Designing a minibinder for H/ACA ribonucleoprotein complex subunit 2

Our target is H/ACA ribonucleoprotein complex subunit 2 from Mesangiospermae.

Target sequence: MTLKKGANEATKTLNRGISEFVVMAADAEPLEILLHLPLLAEDKNVPYVFVPSKQALGRACGVTRPVIACSVTSNEASQLKSQIQQLKDAIEKLLI

Starting design, a 77-residue minibinder: MKSKEKKQILYVIMYALLTLEKEFLKASKKKYKKNPKEIKKRISEFNKELKKAQKEIYKFFPEEDRKKVAKELKAEQ

Every structure here is computed, as is every verdict on whether a change helps or hurts binding; nothing is measured.

1. We begin with Y11M. In simulations, this variant binds more favorably than the starting design. Position 11, in the binder's first helix, rests against the target's A60 before and after. Flexible methionine may fit that small nonpolar patch better, though the contacts alone don't explain the gain. This becomes our template, the best design so far, on which we build.

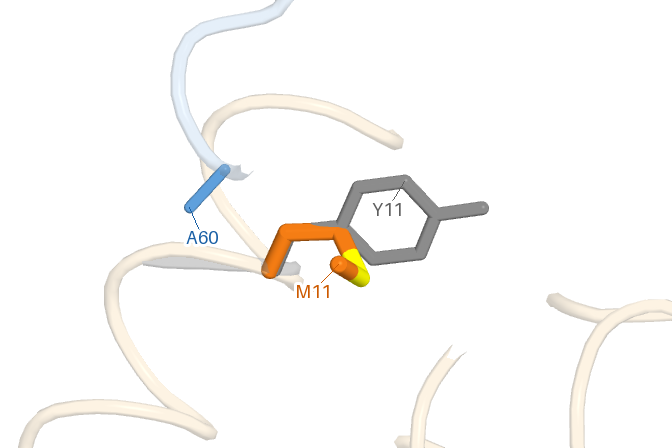
Y11M beside the target's A60, with the old side chain gray, the new one orange and target residues blue. Dashes in these pictures mark polar contacts in a single prediction; a bond that most other predictions lack is treated as absent in the text.

2. Next come I9L, K31A, E56M and E76K. The predicted grip is looser, so the template stays. In it, I9 nestles among the target's M1, L3, V72 and L80, K31 and E56 make hydrogen bonds, and E76 forms a salt bridge with the target's R59. Lysine could repel that arginine, but the variant cannot be placed reliably, so we cannot assign blame.

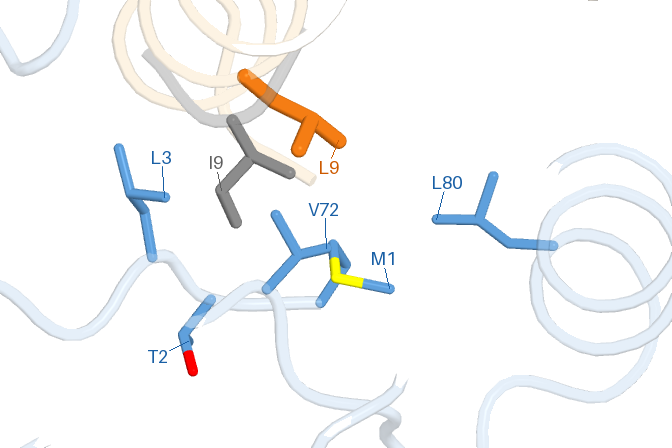
I9L with the target's M1, T2, L3, V72 and L80.

3. Now we build L10F, Y15Q, A16K and F24M into the template. The variant is predicted to be a far weaker binder, and we drop it. Its position on the target is uncertain. The template's Y15 lies against the target's V51, P52, A56 and L57, and its A16 against V49 and L87. Polar replacements plausibly suit these greasy surfaces poorly.

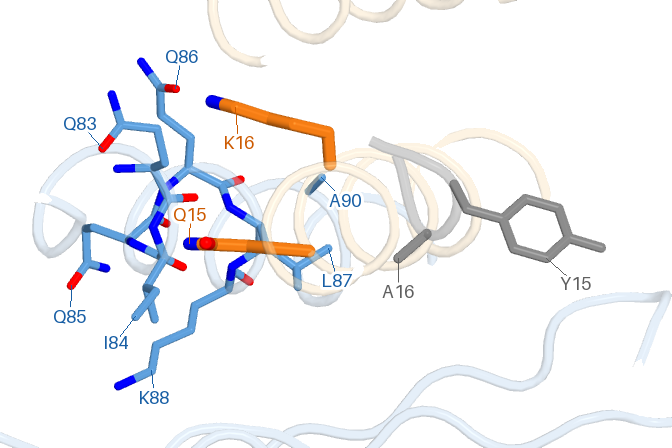
Y15Q and A16K, with the variant laid onto the earlier pose, and target residues Q83 through K88 and A90.

4. According to the prediction, Y15V with T19I makes the binder much worse at holding the target. No dependable pose emerges, and we keep the template. Valine lacks both tyrosine's ring and the hydroxyl that bonds to the target's S53 backbone, while isoleucine might crowd the target's V51 and P52.

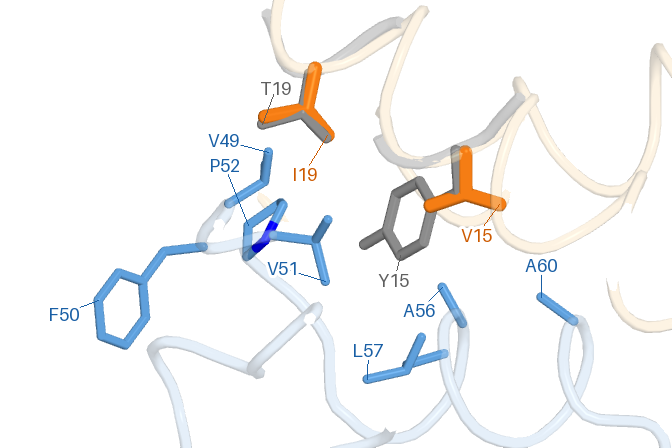
Y15V and T19I near target residues including V51, P52, A56 and L57.

5. Introduced together, Q8N, T19S, K55N and E56D improve the predicted affinity, and all four enter the template. The binder shifts. Its shorter N8 gains a hydrogen bond to the target's C61 backbone, and S19 keeps V51 but leaves P52. In the second helix, D56 bonds to the target's Q83 instead of S82 and Q86, while position 55 still makes no lasting contact. The new bonds may help, but no change is tested alone.

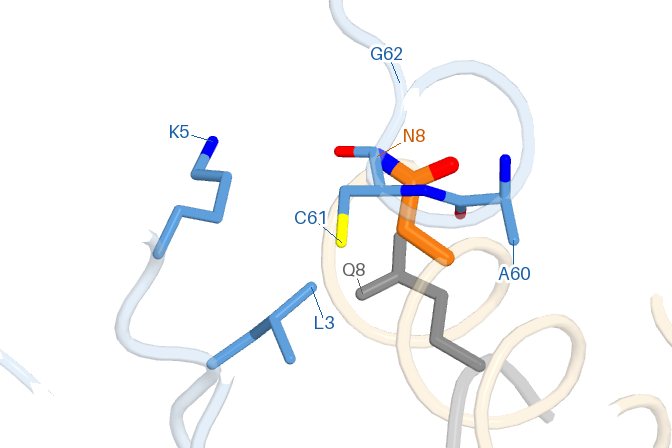
Q8N with the target's L3, K5, A60, C61 and G62.

6. S19I with F24W probably impairs binding severely, and we keep neither. Isoleucine reaches the target's P52, but tryptophan retains only L94 of the A90, I91 and L94 patch that phenylalanine covers. The binder moves, and its L20 loses the target's L87. The extra bulk may disturb how the first helix sits.

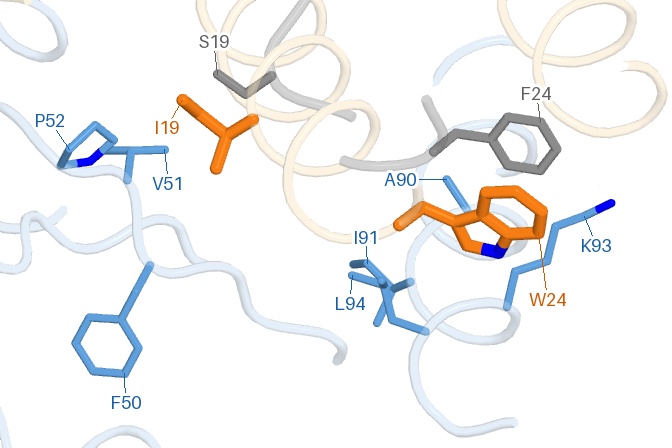
S19I and F24W near target residues including V51, P52, I91 and L94.

7. This round tests F60D alone. In the modelled complex, it binds far less favorably, so the template stands. Phenylalanine, in the binder's second helix, leans on the target's E76. Aspartate bonds to the target's Q83 instead, and the pose shifts. Apparently that hydrogen bond cannot make up for losing a large nonpolar ring.

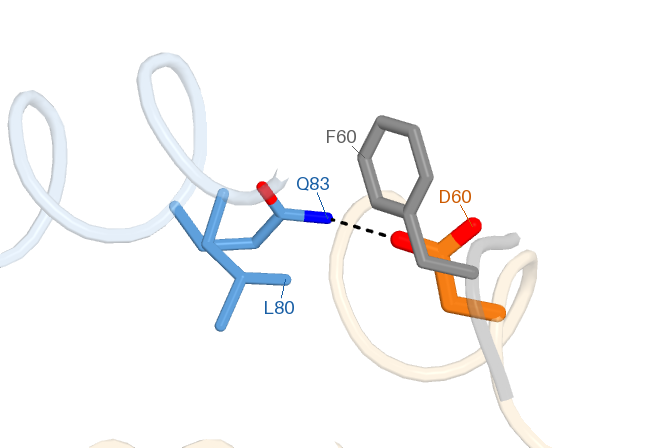
F60D with the target's L80 and Q83, the old binder laid onto the new pose.

8. With E49R, A53V, F60N and F61Y, the computed grip is much looser, and we set them aside. R49 gains a salt bridge to the target's D89 but sits near its positive K93. V53 meets the target's Q86 rather than Q83, and positions 60 and 61 lose steady contact as the binder shifts. Removing the ring at 60 is a suspect again.

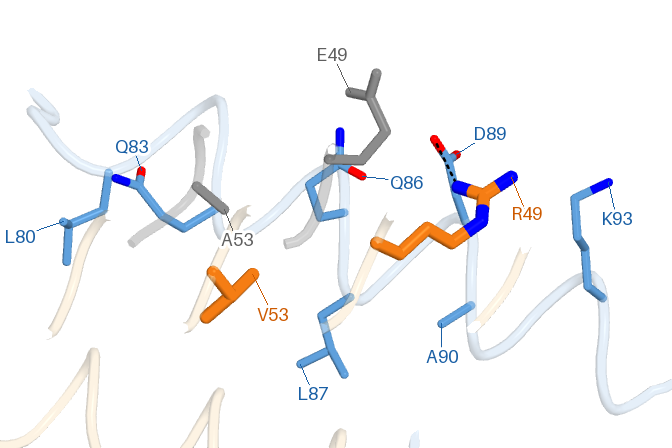
E49R and A53V near target residues including Q83, Q86, D89 and K93.

9. We build I13Y and E76L into the template. The result is predicted to be the stronger binder, and both changes carry forward. Y13 keeps the target's F21 and L80 and adds I84. In the third helix, L76 gives up the salt bridge with the target's R59 and lies against A56 and R59 instead. Fuller nonpolar packing may explain the gain, though we cannot divide the credit.

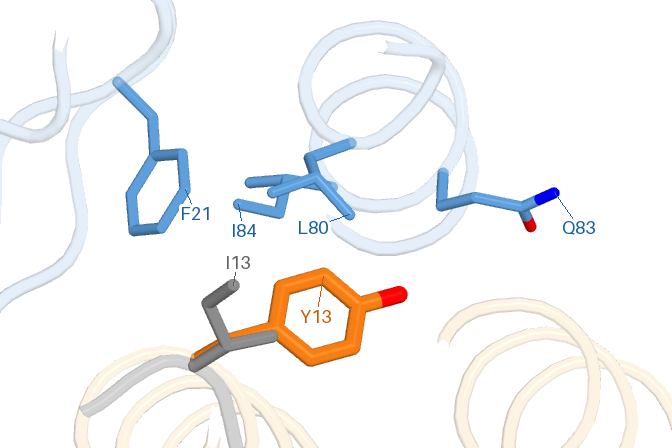
I13Y with the target's F21, L80, Q83 and I84.

10. By the prediction, A16L, L20K, K31L and F46Y leave the binder far worse at holding the target, and the template remains. We get no trustworthy pose. The template's A16 sits against the target's V49, and its L20 against V49, L87 and I91. Leucine may overfill the first site, and lysine would bring a charge into the second.

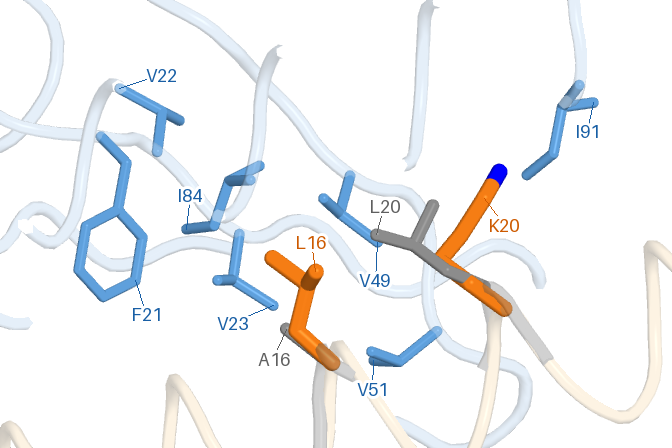
L20K and A16L, with the variant laid onto the earlier pose, near target residues including F21, V49 and I91.

11. Introducing N8M and V12Q badly compromises the predicted affinity, so we discard both. The placement is uncertain, but consider what is replaced. N8 supplies a hydrogen bond that methionine's side chain cannot. V12 fills a hydrophobic pocket lined by the target's L3, V23, L57, A60, C61 and C70, probably a poor home for a longer, polar glutamine.

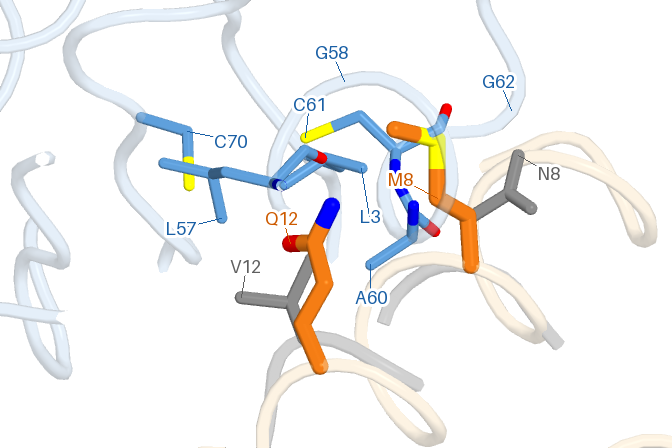
V12Q and N8M, with the variant laid onto the earlier pose, near target residues including L3, L57, C61 and C70.

12. Y15F, E23Q, K31R and F60D together are expected to impair binding greatly, and none is kept. Q23 and R31 form new hydrogen bonds to the target's backbone. However, F15 loses the bond to the target's S53 and the contact with P52. F60D is already costly alone, so we cannot say how much the missing hydroxyl matters.

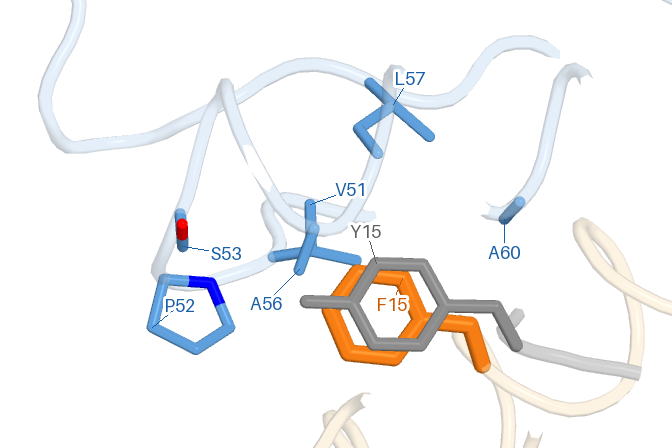
Y15F with the target's V51, P52, S53, A56, L57 and A60.

13. In simulations, the variant with Y13I and A53T binds far less favorably than the template, which we retain. I13 still meets the target's F21 and I84 but trades L80 for L87, while the binder's L20 loses L87. T53 leaves the target's Q83 and only grazes Q86. Either change could be unsettling the packing along this target helix.

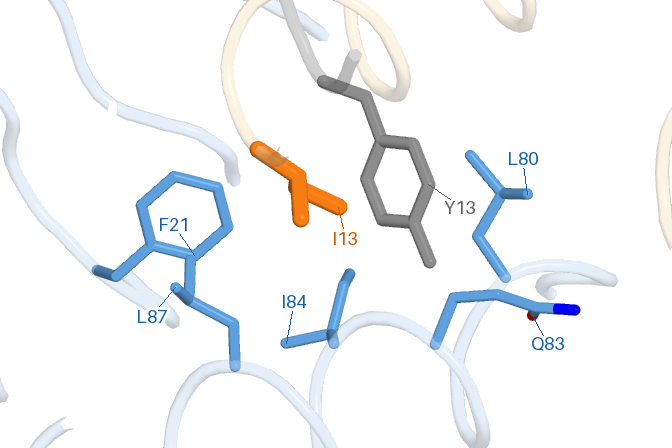
Y13I with the target's F21, L80, Q83, I84 and L87.

14. With F46V and F61L, the modelled grip is far looser, and we pass over both. F46, in the second helix, covers the target's L87 and A90, whereas valine holds no steady contact. F61, in a loop, only brushes the target's M1 to begin with, so shrinking position 46 seems the likelier cause.

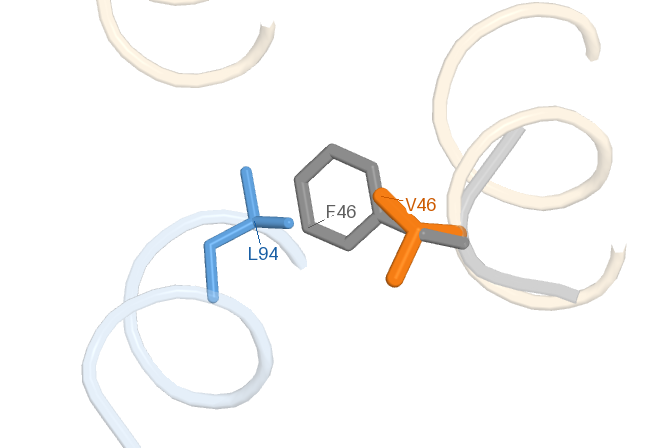
F46V with the target's L94, the old binder laid onto the new pose.

15. Next we make N8L, I9L, Y13W and L76M. This is a much weaker binder by prediction, so the template holds. L8 loses the bond to the target's C61. L9 keeps V72 but lets go of the target's first residues, as does the binder's E5. W13 swaps the target's I84 for A77, and M76 leaves R59. The start of the first helix appears less well anchored.

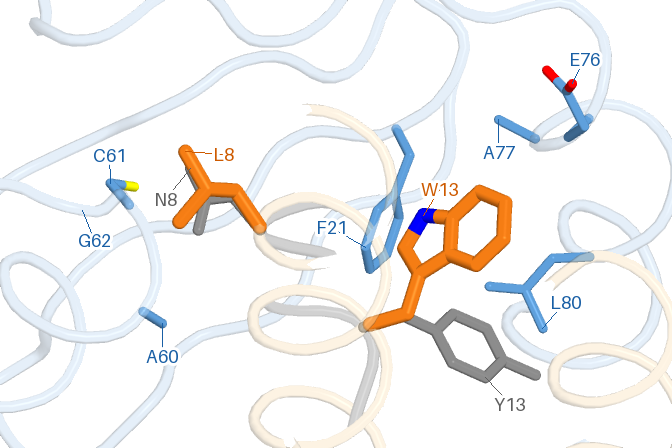
Y13W and N8L near target residues including F21, C61, A77 and L80.

16. According to the prediction, L76Y makes the binder worse at holding the target, and leucine stays. Tyrosine adds hydrogen bonds to the backbone of the target's A56 and A60 but loses contact with R59. Leucine's fit against that arginine may be worth more than the added bonds.

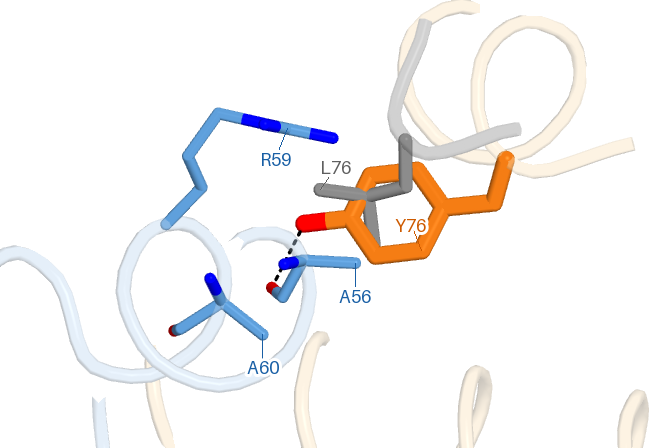
L76Y with the target's A56, R59 and A60.

17. Introduced into the second helix, L50V and A53V improve the computed affinity, and both join the template. L50 only skims the target's L87, but V50 settles against it, and V53 reaches L87 while keeping Q83. The pair seems to enclose that leucine better. A53V also appears in round 8, so its value may depend on the accompanying changes.

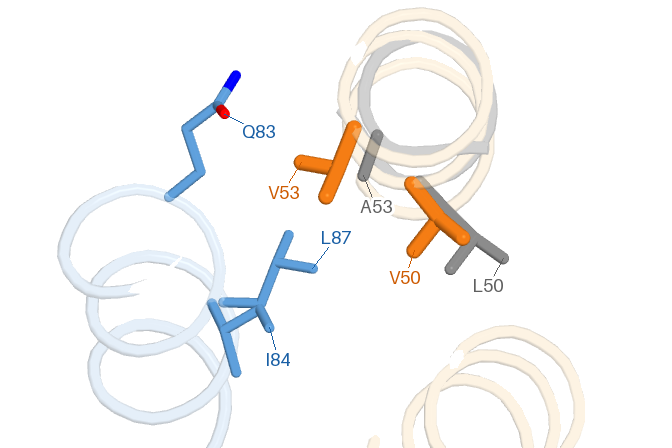
A53V and L50V with the target's Q83, I84 and L87.

18. Y13F with F24L probably impairs binding severely, and the template is unchanged. Without the hydroxyl, F13 keeps the target's F21 and I84 and gains L80, but no longer reaches M1 or V72. L24 keeps the target's L94 but loses I91. Shorter reach at either position could be responsible.

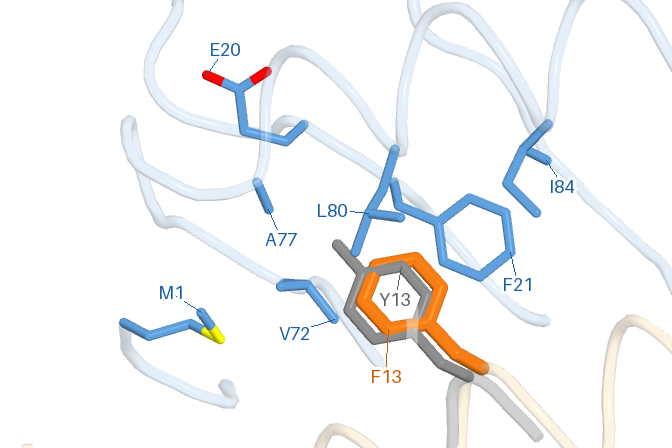
Y13F near target residues including M1, F21, V72, L80 and I84.

The best design overall is the one from round 17. It carries Q8N, Y11M, I13Y, T19S, L50V, A53V, K55N, E56D and E76L, and is predicted to bind far better than the start, with a confidently modelled interface.

Final design: MKSKEKKNILMVYMYALLSLEKEFLKASKKKYKKNPKEIKKRISEFNKEVKKVQNDIYKFFPEEDRKKVAKELKALQ

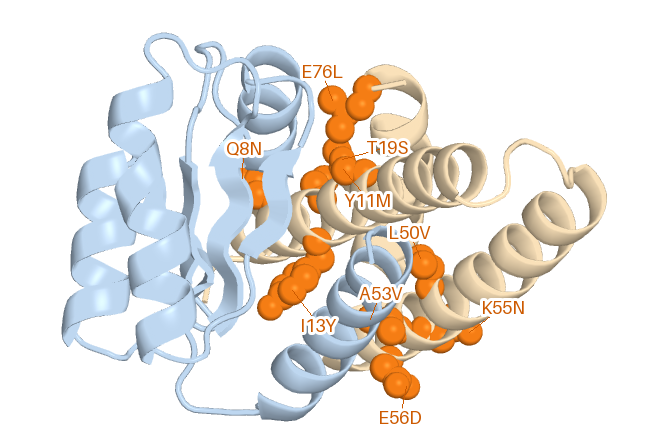
The final complex, target pale blue and binder pale orange, with side chains that differ from the start as orange spheres.

So what does this target want? The predictions favor a largely nonpolar first helix on the binder, with I9 against the target's first residues, M11 on A60, and compact V12 in the pocket around L3 and C61. They favor tyrosine at 13, reaching the target's F21 and I84, and at 15, where it also bonds to the S53 backbone. Positions 16 and 19 do best small, while L20 and F24 cover the target's L87, I91 and L94.

Elsewhere on the binder, the favored choices are phenylalanine at 46 and 60, valines at 50 and 53 around the target's L87, and leucine at 76 against its A56 and R59. Short polar N8 and D56 supply hydrogen bonds to the target's C61 and Q83.

Most of these preferences come from grouped changes and remain tentative. The predictions argue against polar or charged side chains at 12, 16 and 20, extra bulk at 19, and trading a well-seated nonpolar side chain for new hydrogen bonds, as the single changes at 60 and 76 suggest.